# Substitutions in an antibody Fv against a Paracoccus DUF982 protein

The target is a DUF982 domain-containing protein from Paracoccus, possibly a single domain of it.

Target sequence: MIEINWGKPLSFVISPEGEVKTFSTLETAAYWLDRKWPVDDVQRRHAAQMLDAAAHCMTPVGTAREAFAHAARSAGFLAVAKPH

Starting Fv, numbered sequentially along each chain: VH: QVQLQQSDAELVKPGASVKISCKASGYTFTIYAMHWAKQKPEQGLEWIGYIVPANGIAKYNEKFKGKATLTADKSSSTAYMQLNSLTSEDSAVYFCKRYAFGHWGQGTTLTVSS VL: DIQMTQSPASLSVSVGETVTITCRASENINSFLAWYQQKQGKSPQLLVYAASDLADGVPSRFSGSGSGTQYSLKINSLQSEDFGSYYCQHDRLSRETFGGGTRLEIK

A model of the two together, with the target as the first chain:
């Protein structure tokens, strides 16, 4: 069984006050989509599907990561290019 | 609200089969895999396996291959676990749980008794 | 298969004490670990995901830590509602594995 690497962490500004959240694992991304997401759009539902598929070895983690990034931008989170 | 409603407690004879249901609501059933776990009294939790409702693929803990069969009905948003050739060792509470975290059914108590 | 070894199996403590429960994995699980609390007769409730992230609504006296093969759940200043059973779970890959559980009882 292959440990599936999320790759480089994804960071977003998640609040008007400038709070930054960094997503370093598939599981943290899945929890946020399920419990902490401000919208319920097509991009959210697609990302949830891709993360579940990746968690069950049915799609590459990188594909799920890309879907998550798209959902985050659609939700109004602002991408941060570098952690530092 | 995500809810997982399991079927009622079962009292059955050794050698019989039982089918436990888990009806999902509050989300799109086909997005998430459904997992199952067993808990005997005063014992820990054992993972049984999962079913992916979108395509019907199931995976099993080796200990439960041949004992459990997992299925899902997309039209009713219901996952099922059939347990075969029941013995007293199968007496337990069985839970469905949705991927990712924190979504558990209320449990179904199975009692296998002569 | 990944084996999860949880300790201690049971613990008798008083309200106000600090407790630590540990889980050891047979191989590196890269923080893909959750902690659950279970009250008698109820389904498990999520406390911690991704080894150290607290689930919504969980009191800050709970904390998770660890990496690689060694993980811990810490409960500071134990409250009466904290008694019950605790389980760790490796929650990634095509398989899931639970620890053996820890029963936390009033001394």
């Amino acid at each position: 069984m292959i440990e599936i690497n999320w790759g480089k962490p994804l960071s977003f500004v998640i609040s008007p006050e400038g709070e930054v959240k960094t997503f370093s694992t598939l599981e943290t991304a899945a929890y946020w989509l399920d419990r902490k997401w401000p919208v319920d759009d097509v991009q959210r539902r697609h990302a949830a599907q891709m993360l579940d598929a990746a968690a069950h070895c049915m799609t590459p983690v990188g594909t799920a990561r890309e879907a998550f990034a798209h959902a985050a931008r659609s939700a109004g989170f602002l991408a941060v290019a570098k952690p530092h | 609200q995500v809810q997982l409603q399991q079927s009622d407690a079962e009292l059955v004879k050794p050698g019989a089969s039982v089918k436990i249901s888990c009806k999902a609501s509050g989300y799109t059933f086909t997005i998430y895999a459904m997992h199952w776990a067993k808990q005997k009294p005063e014992q820990g939790l054992e993972w049984i396996g999962y079913i992916v409702p979108a395509n019907g693929i199931a995976k099993y803990n080796e200990k439960f291959k041949g004992k459990a069969t997992l299925t899902a009905d997309k039209s009713s948003s219901t996952a099922y676990m059939q347990l075969n050739s029941l013995t007293s060792e199968d007496s337990a509470v069985y839970f469905c749980k949705r991927y990712a975290f924190g979504h558990w059914g209320q449990g179904t108590t199975l009692t296998v008794s002569s | 298969d990944i084996q999860m070894t949880q300790s201690p199996a049971s613990l008798s403590v008083s309200v106000g004490e600090t407790v630590t429960i540990t889980c050891r994995a047979s191989e590196n699980i890269n923080s893909f670990l959750a902690w659950y609390q279970q009250k008698q007769g109820k389904s498990p409730q999520l406390l911690v995901y991704a080894a150290s992230d607290l689930a919504d609504g969980v009191p800050s006296r709970f904390s998770g830590s660890g990496s690689g093969t060694q993980y811990s759940l810490k409960i500071n200043s134990l409250q009466s509602e904290d008694f019950g059973s605790y389980y760790c779970q490796h929650d990634r890959l095509s398989r899931e594995t639970f620890g053996g559980g820890t029963r936390l009882e009033i001394k």

Every structure and outcome described here is a computed prediction, not a measurement.

## Design 1: H:p.Ile31Thr

Binder residues carry the prefix H: (heavy chain) or L: (light chain), while target residues have none. The starting Fv is the first baseline. Its H:Ile31, in CDR-H1, rests against Arg45, Ala48 and Gln49 on a target helix.

With threonine here, predicted binding is much weaker, and the complex cannot be modelled reliably. Threonine keeps the branched shape but is smaller and more polar, so it probably covers this patch less well.

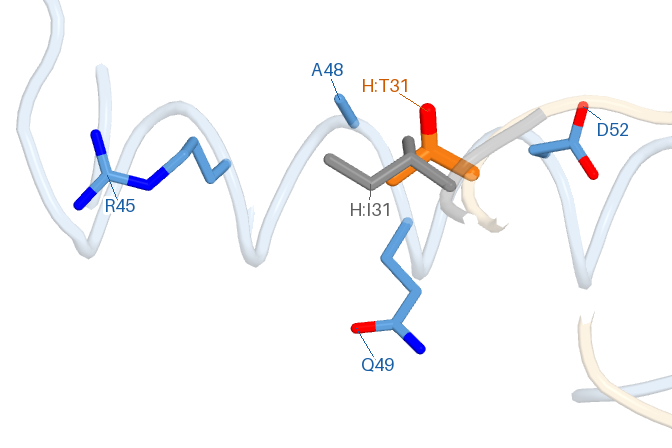
H:p.Ile31Thr overlaid on the baseline pose near Arg45, Ala48 and Gln49, with the old side chain gray, the new one orange and target residues blue. Throughout, dashed lines are the polar contacts of just the one model drawn; the text counts only contacts that most of the models share.

## Design 2: H:p.Phe101Gly + L:p.Leu93Gly

H:Phe101, in CDR-H3, lies against Glu27, and its backbone hydrogen-bonds to Arg35. L:Leu93, in CDR-L3, only grazes Ala55.

The pair brings a large predicted loss and leaves no trustworthy pose. Glycine removes a side chain and loosens the backbone, but this design cannot tell us which loop suffers.

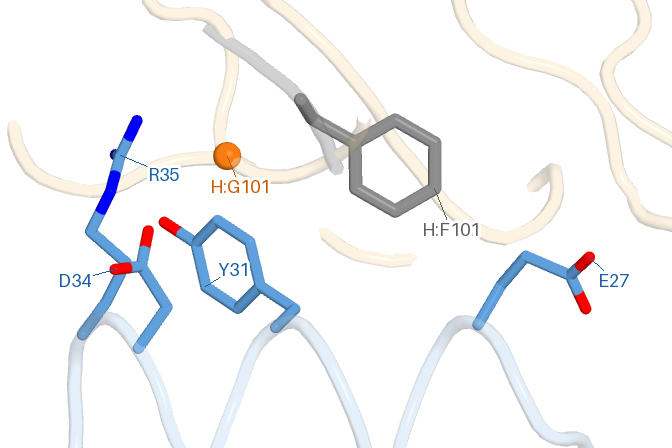
H:p.Phe101Gly superimposed on the baseline pose, beside Glu27, Tyr31, Asp34 and Arg35.

## Design 3: L:p.Ala55Asp + L:p.Leu93Ile

L:Ala55, in CDR-L2, makes only glancing contact with Tyr31, as L:Leu93 does with the target's Ala55.

Predicted affinity is essentially unchanged, and the baseline stays. L:Asp55 hydrogen-bonds to Tyr31 and forms a salt bridge with Arg35, while L:Ile93 settles against Ala55 and Cys57. However, L:Leu46 loses Tyr31, and L:Tyr49 and L:Asp53 lose Thr28. The gains and losses may simply cancel.

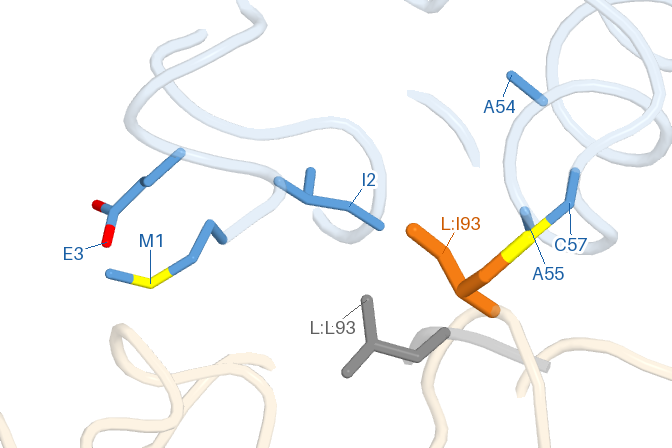
L:p.Leu93Ile with Ala54, Ala55, Cys57 and the target's N-terminal residues.

## Design 4: H:p.Arg98Ser

H:Arg98, in CDR-H3, forms a salt bridge with Asp34.

The serine variant is a far poorer predicted binder, with no dependable pose. Short and uncharged, serine is unlikely to replace arginine as a partner for that carboxylate.

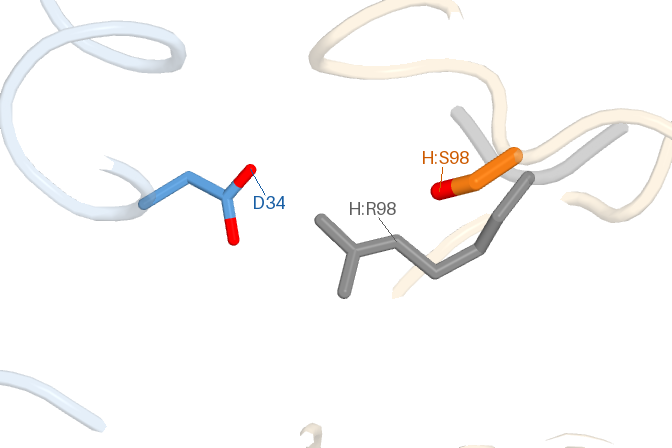
H:p.Arg98Ser laid over the baseline pose, next to Asp34.

## Design 5: L:p.Phe32Leu + L:p.Asp56Asn

L:Phe32, in CDR-L1, leans on Thr25 and Glu27. L:Asp56, in CDR-L2, makes a backbone hydrogen bond to Tyr31 and a salt bridge with Lys36.

Predicted affinity falls sharply, and the binder's placement becomes uncertain. Asparagine lacks the charge needed for the Lys36 salt bridge, which is a plausible cause, although the leucine may also contribute.

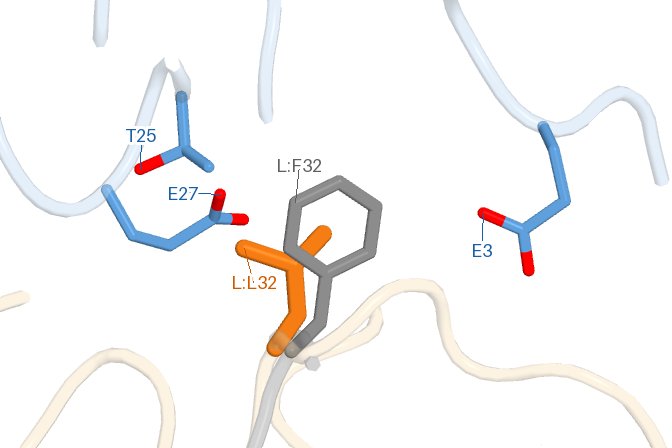
L:p.Phe32Leu overlaid on the baseline pose, with Glu3, Thr25 and Glu27.

## Design 6: H:p.Tyr50Asp

The ring of H:Tyr50, in CDR-H2, sits against His56.

The result is a heavy predicted loss, without a credible model of the complex. Aspartate can pair with histidine in principle, but this spot seems to need the reach and broad surface of a ring.

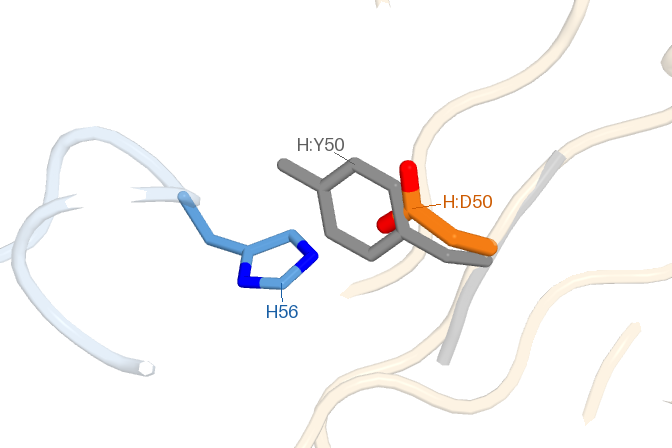
H:p.Tyr50Asp placed on the baseline pose, beside His56.

## Design 7: L:p.Leu93Asn

This time L:Leu93, with its light touch on Ala55, changes alone.

Predicted binding is far weaker, and no reliable pose emerges. So small a contact hardly explains so large an effect. Isoleucine was tolerated in Design 3 and glycine was part of the loss in Design 2, so a bulky nonpolar residue may help hold CDR-L3 in shape.

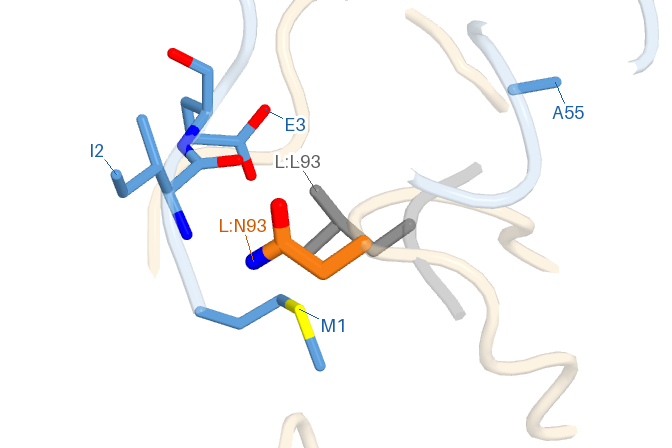
L:p.Leu93Asn superimposed on the baseline pose, near Met1, Ile2, Glu3 and Ala55.

## Design 8: L:p.Tyr49Trp

L:Tyr49 is a framework residue that nestles against Thr28 and Tyr31.

Tryptophan gives a much lower predicted affinity. It touches the same residues, but the binder shifts: H:Tyr99 leaves Asp52, H:His103 loses its hydrogen bond to Arg35, and L:Leu46 leaves Tyr31. The larger ring apparently fits only at the expense of contacts elsewhere.

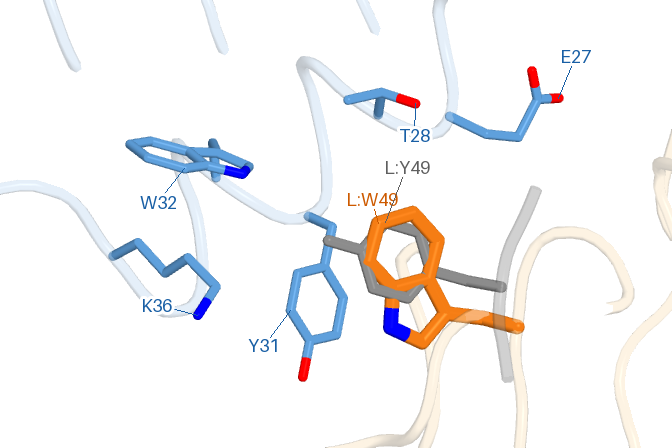
L:p.Tyr49Trp among Glu27, Thr28, Tyr31, Trp32 and Lys36.

## Design 9: L:p.Asp91Ser

L:Asp91, in CDR-L3, holds its negative charge close to that of Glu27.

Predicted binding stays about the same, so the substitution is not kept. L:Ser91 replaces the like-charge pairing with a hydrogen bond to Glu27, and L:Ser94 now meets His56. Meanwhile L:Arg92 loses its hydrogen bond to the Ile4 backbone, which may offset the benefit.

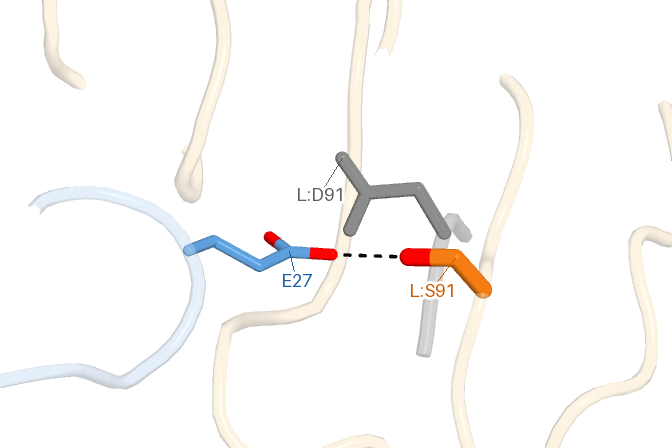
L:p.Asp91Ser next to Glu27.

## Design 10: H:p.Ile31Phe + H:p.His103Glu

H:Ile31 covers Arg45, Ala48 and Gln49. H:His103, in CDR-H3, lies against Asp34 and Arg35 and hydrogen-bonds to both.

Together the substitutions make a much poorer predicted binder. H:Phe31 keeps Arg45 and Gln49 but misses Ala48. H:Glu103 gains a salt bridge with Arg35 while bringing negative charge close to Asp34. Contacts from H:Val52 to Met58, H:Tyr99 to Asp52 and H:Phe101 to Glu27 also disappear. Poor shape, charge repulsion or both could be responsible.

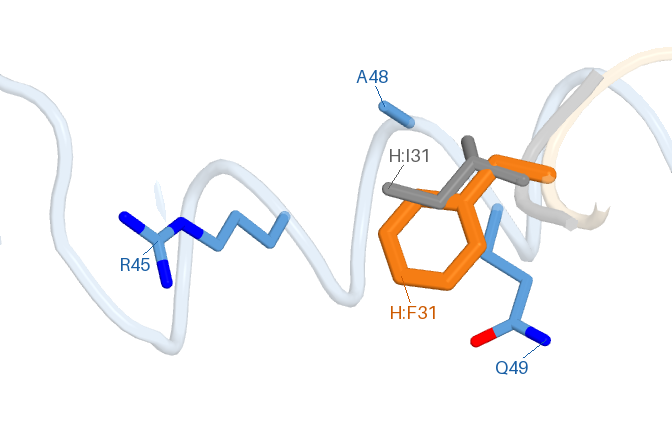
H:p.Ile31Phe against Arg45, Ala48 and Gln49.

## Design 11: H:p.Tyr32Arg + L:p.Phe32Lys

H:Tyr32, in CDR-H1, touches Asp52, and L:Phe32 touches Thr25 and Glu27.

Predicted affinity falls steeply, despite new salt bridges from H:Arg32 to Asp34, from L:Lys32 to Glu3 and Glu27, and from L:Asp53 to Lys21. L:Ser94 also gains a hydrogen bond to the Ala55 backbone. However, H:Ile31 slips off Arg45 and Ala48, and L:Arg92 loses its hydrogen bond to Ile4. Surface salt bridges compete with water and may not repay the lost packing, though neither substitution can be singled out.

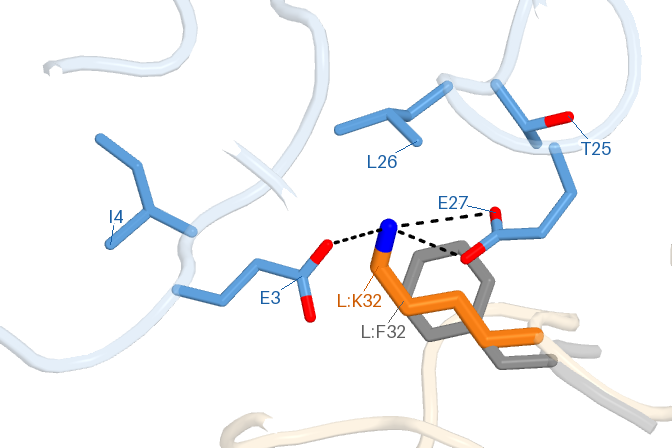
L:p.Phe32Lys with Glu3, Ile4, Thr25, Leu26 and Glu27.

## Design 12: H:p.Ala33Ser

H:Ala33, in CDR-H1, hydrogen-bonds to Asp52 through its backbone and abuts His56.

Predicted binding is stronger, and this design becomes the baseline. H:Ser33 keeps both interactions and adds a side-chain hydrogen bond to Asp52, although H:Tyr32 no longer touches that residue. The likely advantage is that the hydroxyl gives the carboxylate another partner while adding little bulk.

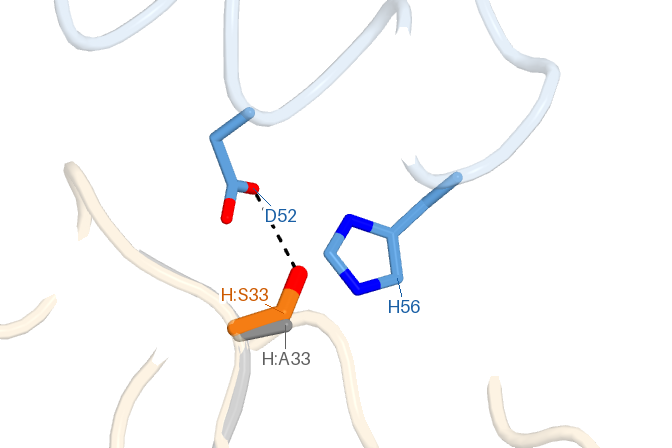
H:p.Ala33Ser beside Asp52 and His56.

## Design 13: H:p.Val52Phe + H:p.Phe101Gly

H:Val52, in CDR-H2, contacts Met58. In the new baseline, H:Phe101 touches Tyr31 as well as Glu27, and its backbone still bonds to Arg35.

There is no clear predicted gain or loss, and neither substitution is carried forward. H:Phe52 spreads across Asp52, Ala53, His56 and Met58, while H:Gly101 retains only the backbone bond. H:Thr30, H:His35 and H:Ala100 pick up contacts, but H:Ser33 loses His56 and H:His103 loses Arg35. These changes may balance out. The ring of H:Phe101 looks dispensable here, which points suspicion at L:Gly93 in Design 2.

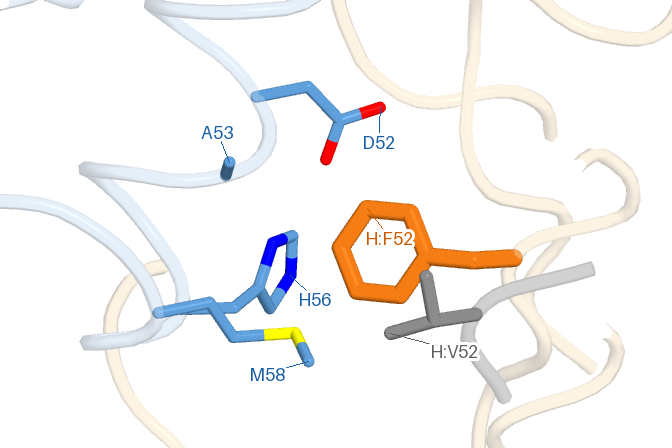
H:p.Val52Phe alongside Asp52, Ala53, His56 and Met58.

## Design 14: H:p.Tyr99Met

H:Tyr99, in CDR-H3, spans Asp52, Ala55 and His56.

With methionine, predicted affinity is far lower. H:Met99 reaches only Asp52, and although L:Asp91 no longer crowds Glu27, that does not compensate. A thin, flexible chain probably cannot cover this helix face as a flat ring does.

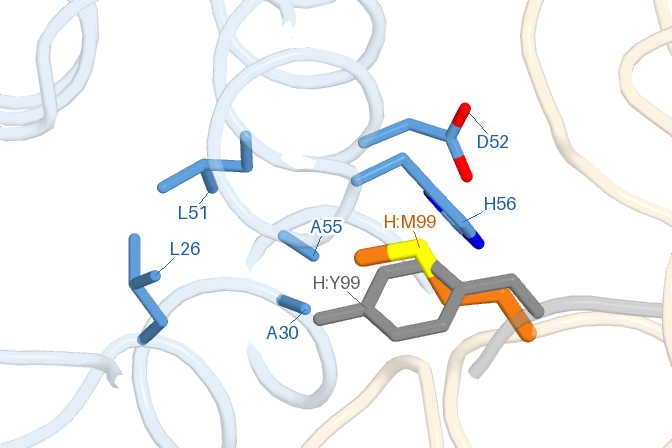
H:p.Tyr99Met near Leu26, Ala30, Leu51, Asp52, Ala55 and His56.

## Design 15: H:p.Phe101Gly + L:p.Phe32Ala

Both phenylalanines press on Glu27 in the baseline. H:Phe101 also has its Tyr31 contact and its backbone bond to Arg35.

This design is a better predicted binder and replaces the baseline. H:Gly101 keeps the backbone bond, and L:Ala32 still touches Glu27. L:Ala55 now sits against Tyr31, while L:Leu93 meets Cys57 and forms a backbone-to-backbone hydrogen bond with the target's Ala55. H:His103 gives up its packing against Arg35 but keeps the hydrogen bond. Removing bulk around Glu27 may let the light chain settle closer, but neither substitution was tested alone, so the credit belongs to the pair.

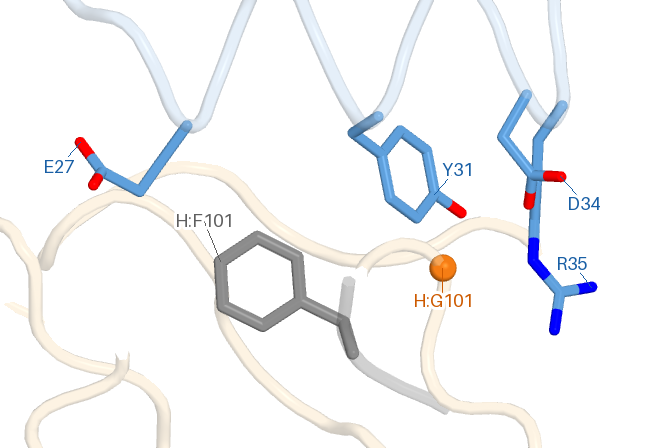
H:p.Phe101Gly with Glu27, Tyr31, Asp34 and Arg35.

## The best design

Design 15 is the best overall, carrying H:p.Ala33Ser + H:p.Phe101Gly + L:p.Phe32Ala. Its predicted binding is much stronger than that of the starting Fv, and its interface is modelled with confidence.

Final sequence: VH: QVQLQQSDAELVKPGASVKISCKASGYTFTIYSMHWAKQKPEQGLEWIGYIVPANGIAKYNEKFKGKATLTADKSSSTAYMQLNSLTSEDSAVYFCKRYAGGHWGQGTTLTVSS VL: DIQMTQSPASLSVSVGETVTITCRASENINSALAWYQQKQGKSPQLLVYAASDLADGVPSRFSGSGSGTQYSLKINSLQSEDFGSYYCQHDRLSRETFGGGTRLEIK

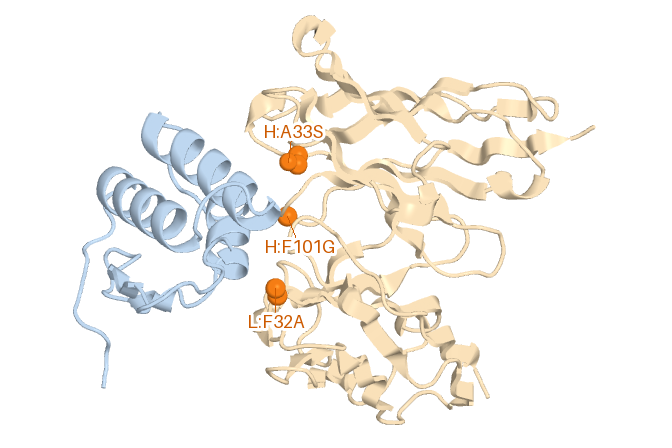
The whole final complex, with the target pale blue, the binder pale orange and the side chains that differ from the start as orange spheres.

## What this target wants from a binder

Along the stretch from Arg45 to Met58, the predictions favor close packing: isoleucine at H:31, aromatic rings at H:Tyr50 and H:Tyr99 against His56, and a bulky nonpolar residue at L:93. Asp52 is best served by the small hydrogen-bond donor H:Ser33.

Along the stretch from Glu27 to Lys36, they favor the positive charge of H:Arg98 opposite Asp34 and a ring no larger than tyrosine at L:49. Small residues at H:101 and L:32 are favored as a pair. On evidence from paired substitutions only, H:His103 is worth keeping beside Asp34 and Arg35, as is L:Asp56 opposite Lys36.

The predictions argue against shrinking the packing residues or making them polar, and against adding bulk or charge that displaces existing contacts. New salt bridges bring no predicted gain in these designs, whereas a well-placed hydroxyl and less bulk around Glu27 do.